Sequence changes in a minibinder against a Helicobacter pylori RelE/StbE toxin

The target is a RelE/StbE family addiction module toxin from Helicobacter pylori.

Target sequence: MLLNGFDDSVLKEVILTLRKKEPLPPPFKDHALKGIWKPYRECHIKPDILLVYLVKDDELILVRLGSHSELF

Starting binder sequence: SAARPLFEEFAEVNDDGNVVFDFAIRISLDPDSVTVEIVARARVRGDDRDKRNRSTNRRARLLVYALISIAEDIKEELEEELEEAEEEEQQ

Structure prediction before any mutation:
Amino acid sequence: MLLNGFDDSVLKEVILTLRKKEPLPPPFKDHALKGIWKPYRECHIKPDILLVYLVKDDELILVRLGSHSELF
Amino acid sequence: SAARPLFEEFAEVNDDGNVVFDFAIRISLDPDSVTVEIVARARVRGDDRDKRNRSTNRRARLLVYALISIAEDIKEELEEELEEAEEEEQQ
Repeated sequence: MLLNGFDDSVLKEVILTLRKKEPLPPPFKDHALKGIWKPYRECHIKPDILLVYLVKDDELILVRLGSHSELF
Repeated sequence: SAARPLFEEFAEVNDDGNVVFDFAIRISLDPDSVTVEIVARARVRGDDRDKRNRSTNRRARLLVYALISIAEDIKEELEEELEEAEEEEQQ
């Protein structure tokens, strides 16, 4: 199912990979955020769509989804 | 009870009374658990009387609903996997 041109199958695959504590493949450009966003991480579901997340206390916590300008 | 601490940690409430929508979707890392908790509020950017903010806020709401739908699909898949694993243990 697509919302606003967004293919949710990629997002689901990313979430399942993160839940297994496996590294994301290089195209997702997964990396730690800095400053006030520590210790959150971000990855690129698409070049223009970011997922901001945190792994804490045996949980995967998803907190932001959208373009860079929408999120920051 | 646990839902409020996550919301407060990630929420922005602006000084002018506009609510900054936020969300948290908590997914258990335990392979034997199917816990998915959704705490979702949409982010409102600035004054909603501004047409630019209304369009941005509408898109943000749609993305949050999409993410919630995906989380529910994942929960169902994990529940099915757990049920299959439990059936195999009965051998």

All structures and binding effects are predictions from modelled interfaces, not measurements.

Following E9V+R43W, the complex shows impaired predicted binding relative to the starting design, which remains the current lead. Neither binder strand residue originally has a steady target contact, and the variant cannot be placed reliably, so contacts do not explain the decline.

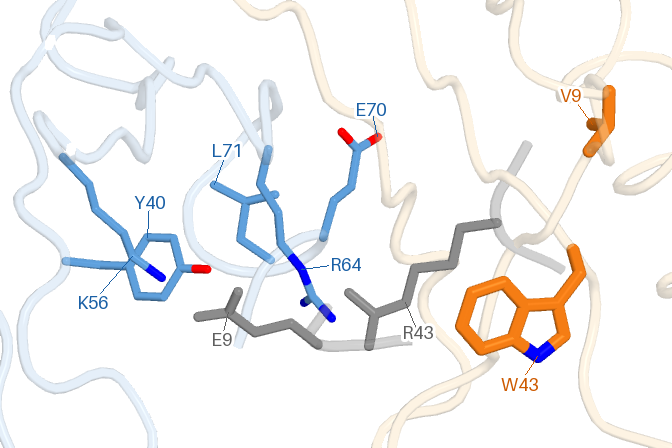
Binder changes E9V+R43W with target Y40, K56, R64, E70 and L71; in close-ups, old side chains are gray, new ones orange and target residues blue. Throughout, dashed lines are the polar contacts of just the one model drawn; only those that persist from model to model count as bonds in the text.

According to the model, R26L+R59L likely diminishes binding. In the lead, binder strand residue R26 lies against target I61 and forms a salt bridge with target E59, while binder helix residue R59 bridges to target E70. Leucine can make neither bridge, a plausible cost, although the new pose is uncertain.

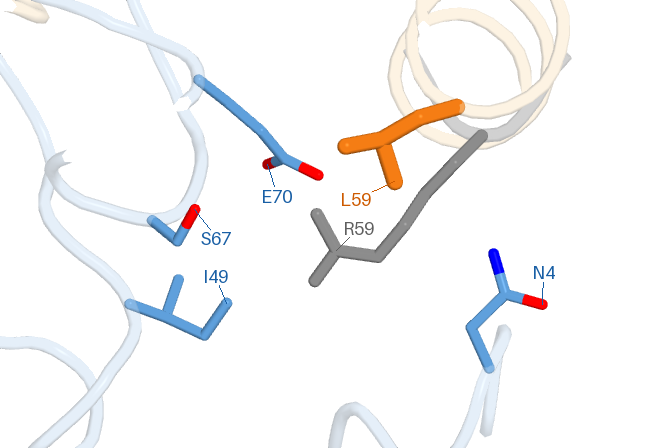
Binder R59L, overlaid on the earlier pose, with target N4, I49, S67 and E70.

Should I25M be made, recognition of the target is predicted to deteriorate. Binder I25 touches target L62 and hydrogen-bonds to it backbone to backbone, pairing the two proteins' strands. Methionine could keep that bond, but no dependable pose emerges to show what changes.

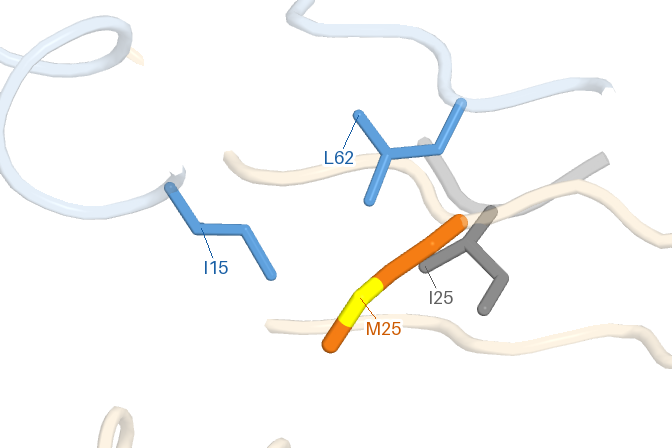
Binder I25M with target I15 and L62.

Carrying V20Q, the binder is expected to bind like the current lead, and the change is not kept. Binder strand residue V20 has no lasting target contact, and the variant's placement is unresolved.

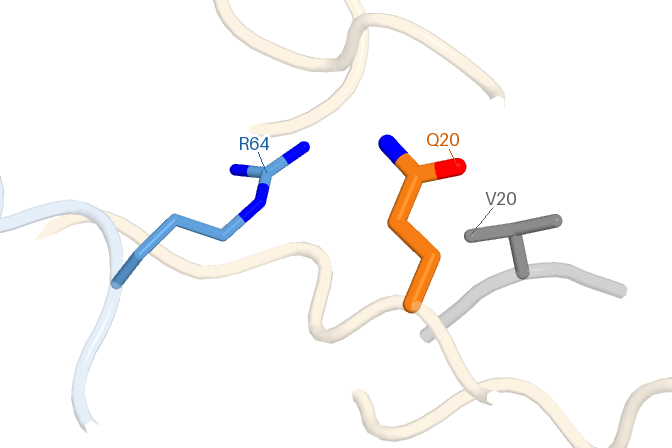
Binder V20Q, overlaid on the earlier pose, with target R64.

Against the target, the F23V+I25K+R26H variant performs worse in prediction than the current lead. Binder F23 originally covers target L62, V63 and R64. The changes shrink that side chain, put a charge beside target L62 and remove the arginine that pairs with target E59. Any could matter, and the new pose is unreliable.

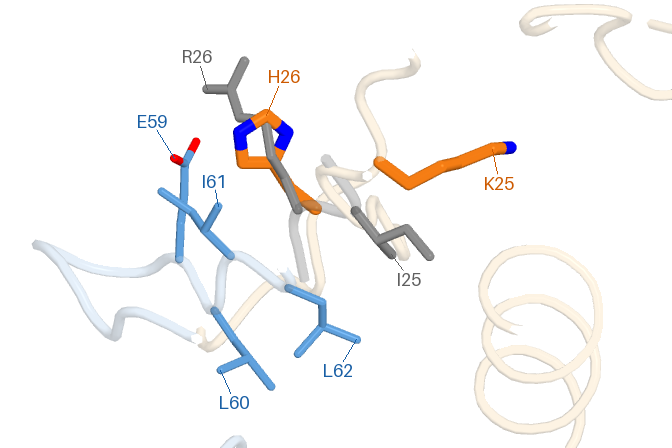
Binder I25K and R26H with target E59, L60, I61 and L62.

The F23L+L78F variant is modelled to perform on par with the current lead and is not adopted. Both the binder's strand position 23 and its helix position 78, which rests against target R19, stay hydrophobic. That may explain the tolerance, but the variant's contacts cannot be established.

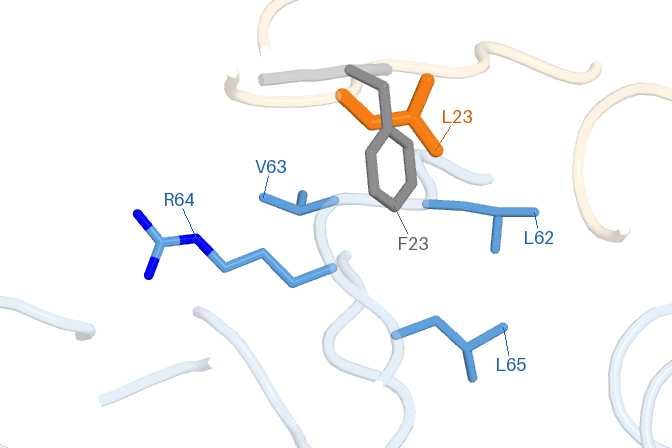
Binder F23L with target L62, V63, R64 and L65.

Following P31E, the complex shows weaker predicted binding. Binder loop residue P31 only grazes target R19. Glutamate might complement that arginine, but losing proline could loosen the loop; without a trustworthy pose, the cause stays open.

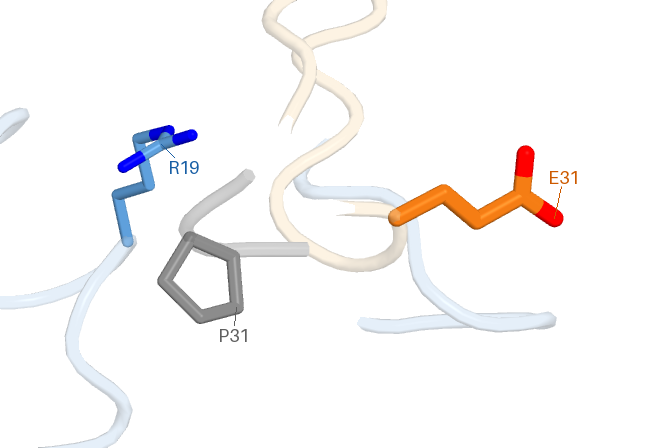
Binder P31E, overlaid on the earlier pose, with target R19.

The model suggests that R43K+R59Q reduces binding. Binder R43 has no stable target contact, whereas glutamine at binder position 59 forfeits the salt bridge to target E70. This echoes the design containing R59L, but neither isolates position 59 or gives a reliable pose.

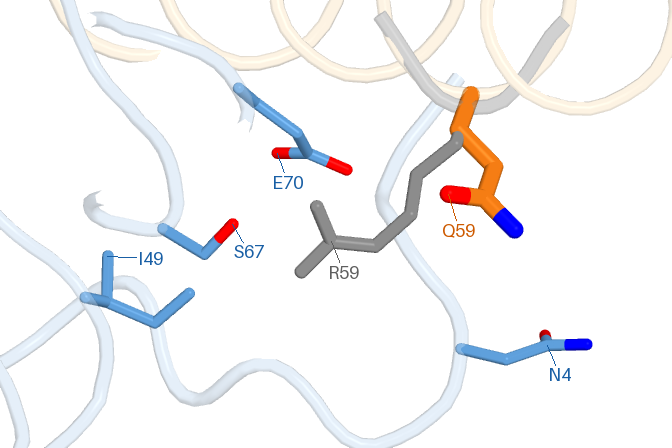
Binder R59Q with target N4, I49, S67 and E70.

Should F21V be made, recognition is predicted to improve, and this design becomes the current lead. Binder strand residue F21 has no steady target contact, and valine merely brushes target R64. The pose shifts, however: binder I27 gains target L62, binder D73 nears the like-charged target D8, binder R59 loses its salt bridge, and binder L67 no longer packs against target L11 and L65. The benefit may be indirect, with a smaller, strand-favoring residue letting the binder settle differently.

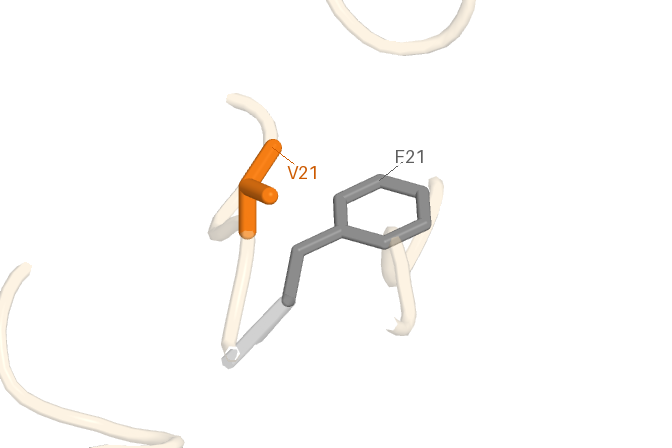
Binder F21V, with no target residue near enough to draw.

Carrying L6G+V19L+A66F, the binder is expected to bind better than the current lead, and all three changes are kept. On the binder helix, A66 reaches only target L3, whereas F66 spreads across target L3, F6, D8, L11 and L65. Filling this largely hydrophobic patch is the likeliest explanation, though it is not tested alone. In the binder loops, G6 gives up a contact with target Y40 and position 19 stays off the interface. Elsewhere, binder R59 regains its bridge, binder I70 and I74 add contacts with target D8 and K12 respectively, and binder I27 loses target L62.

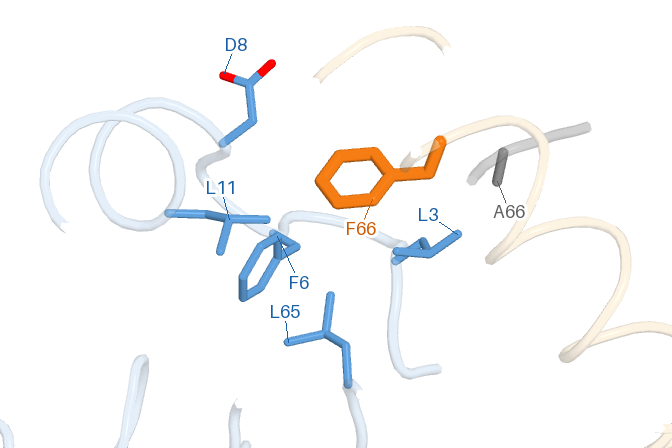
Binder A66F with target L3, F6, D8, L11 and L65.

Against the target, the A24L variant performs far worse in prediction than the current lead. Binder A24, within the pairing strand, lightly touches target I61 and L62, and leucine presses against target I61. That contact does not explain so large a decline, though the bulkier side chain may crowd the paired strands.

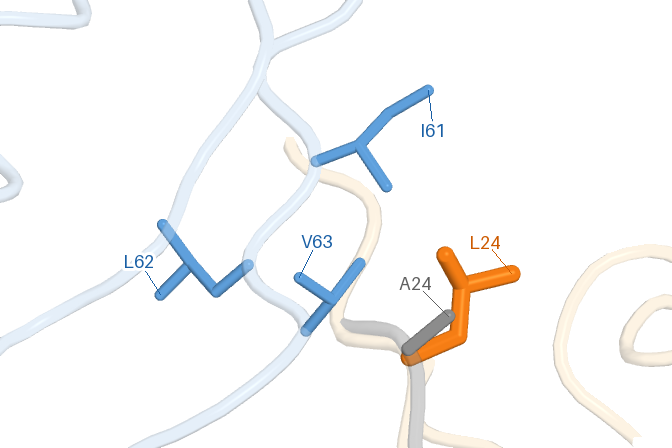
Binder A24L with target I61, L62 and V63.

The F7L+E8I+L29T variant is modelled to perform better than the current lead and replaces it. Binder positions 7 and 8 have no steady target contact before or after. In the loop following the pairing strand, binder T29 keeps leucine's contacts with target R19, K21, D58 and E59, including the backbone bond to D58. It adds target L60 and a further hydrogen bond to the target D58 backbone, while binder L63 gains target L2. Threonine's hydroxyl may secure the end of the pairing, although its share of the gain is unknown.

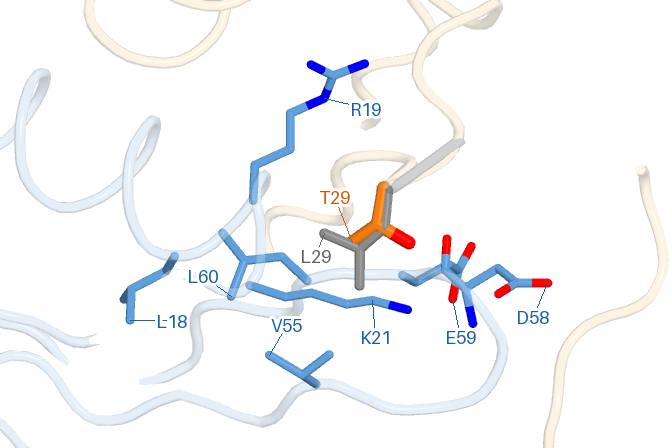
Binder L29T with target L18, R19, K21, V55, D58, E59 and L60.

Following F23N+I27M+L67I, the complex shows severely impaired predicted binding. Binder N23 retains only a faint contact with target V63. Binder M27 keeps its backbone bond to target L60 but trades side-chain contact with it for target I15. Binder helix residue I67 meets target I15 and L62, where leucine only skimmed target L65. The pose shifts, and a salt bridge from binder E77 to target K12 does not compensate. Losing the aromatic ring at binder position 23 is a plausible contributor.

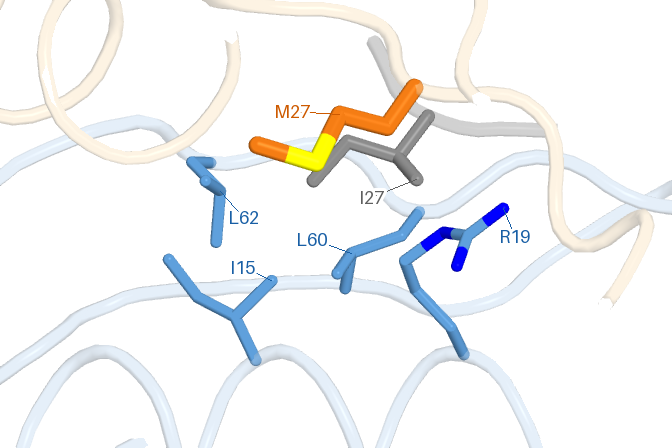
Binder I27M with target I15, R19, L60 and L62.

According to the model, A60K+E81D likely diminishes binding. On the binder helix, K60 gains only a marginal contact with target E70, while D81 loses glutamate's salt bridge to target R19, perhaps because aspartate is too short. Binder F23 also loses target L62 and R64, and new contacts elsewhere do not offset the decline.

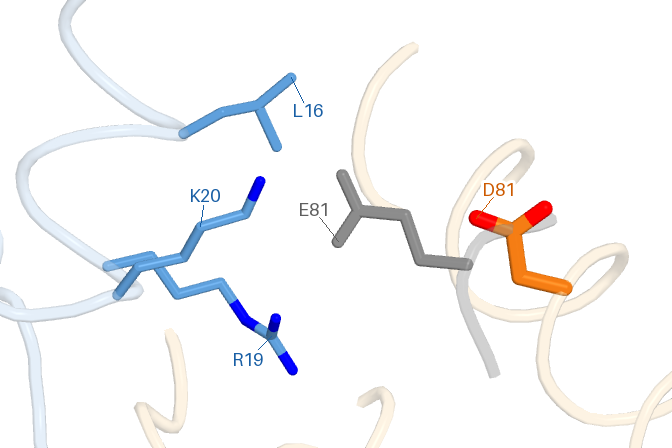
Binder E81D with target L16, R19 and K20.

Should E12D+V20Q be made, recognition is predicted to improve, and this design becomes the current lead. Neither binder strand position contacts the target steadily before or after, and binder N18 and L63 lose target E70 and L2 respectively, so contacts do not explain the gain. V20Q alone was neutral in the starting design, but the different background prevents crediting E12D.

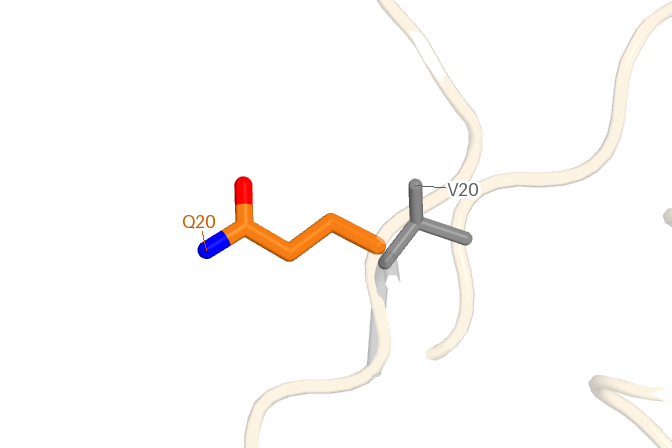
Binder V20Q, with no target residue within drawing range.

Carrying L7F+D15A+D30N, the binder is expected to bind far worse than the current lead. All three sit in binder loops. Positions 7 and 15 stay off the interface, and N30 preserves the backbone hydrogen bond to target R19. Binder F23 loses target L65, which seems too little to explain the drop; altered loop conformation or the removal of negative charge may contribute.

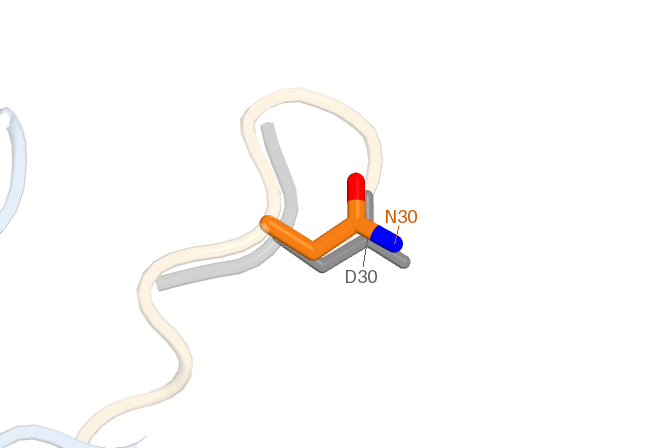
Binder D30N, with no target residue close enough to show.

Against the target, the I25M variant performs on par with the current lead in prediction and is not kept. Binder M25 preserves both the backbone bond and the side-chain contact with target L62. The same change was unfavorable in the starting design, so its effect appears to depend on the surrounding sequence.

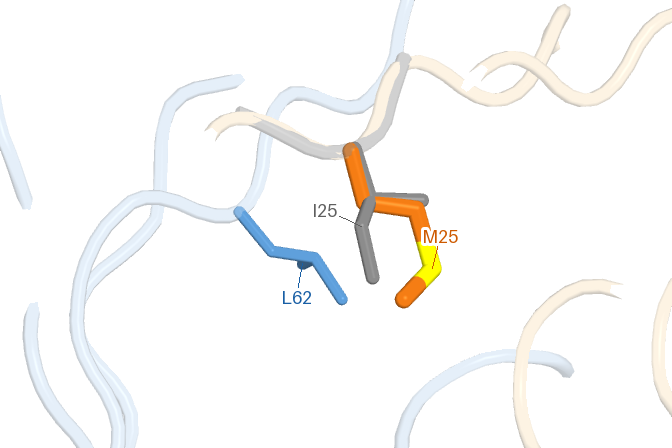
Binder I25M with target L62.

The best design overall carries L6G+F7L+E8I+E12D+V19L+V20Q+F21V+L29T+A66F. Its predicted binding is far better than that of the starting design, and its interface is modelled with confidence.

Final binder sequence: SAARPGLIEFADVNDDGNLQVDFAIRISTDPDSVTVEIVARARVRGDDRDKRNRSTNRRARLLVYFLISIAEDIKEELEEELEEAEEEEQQ

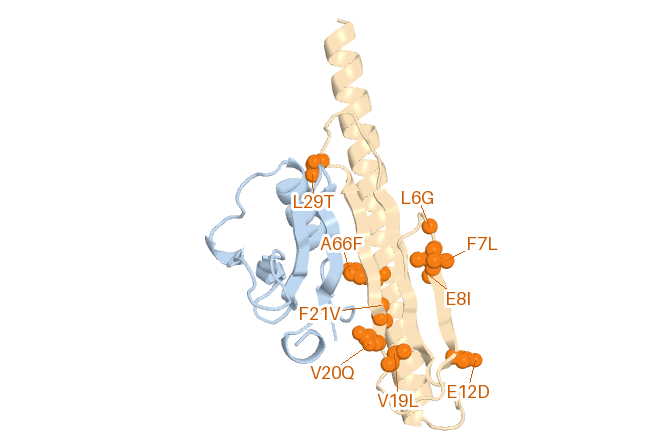
The final complex, with the target pale blue, the binder pale orange and side chains that differ from the start as orange spheres.

The predictions favor a binder that pairs a strand with the target's strand and lays a helix across the neighboring hydrophobic surface. Binder I25, I27 and T29 make backbone bonds to target L62, L60 and D58 respectively, and the backbones of binder S28, D30 and S33 engage target R19. The favored side chains are large and hydrophobic at binder position 23, small at 24, hydrophobic at 25 and 27, and threonine at 29, with the smaller valine preferred to phenylalanine at 21. On the helix, binder F66 covers target F6, L11 and L65, while hydrophobic binder I70, I74 and L78 follow the target helix from D8 to R19. Salt bridges join binder D22, R26 and D73 to target R64, E59 and K12 respectively.

The clearest thing to avoid is leucine at binder position 24. The predictions also disfavor glutamate in place of binder P31 and, on evidence from combined changes only, small or polar residues at 23, loss of arginine at 26 or 59, a shorter acid at 81, and L7F+D15A+D30N. Positions without target contacts should not be assumed free to vary, since changing them moves predicted binding in both directions.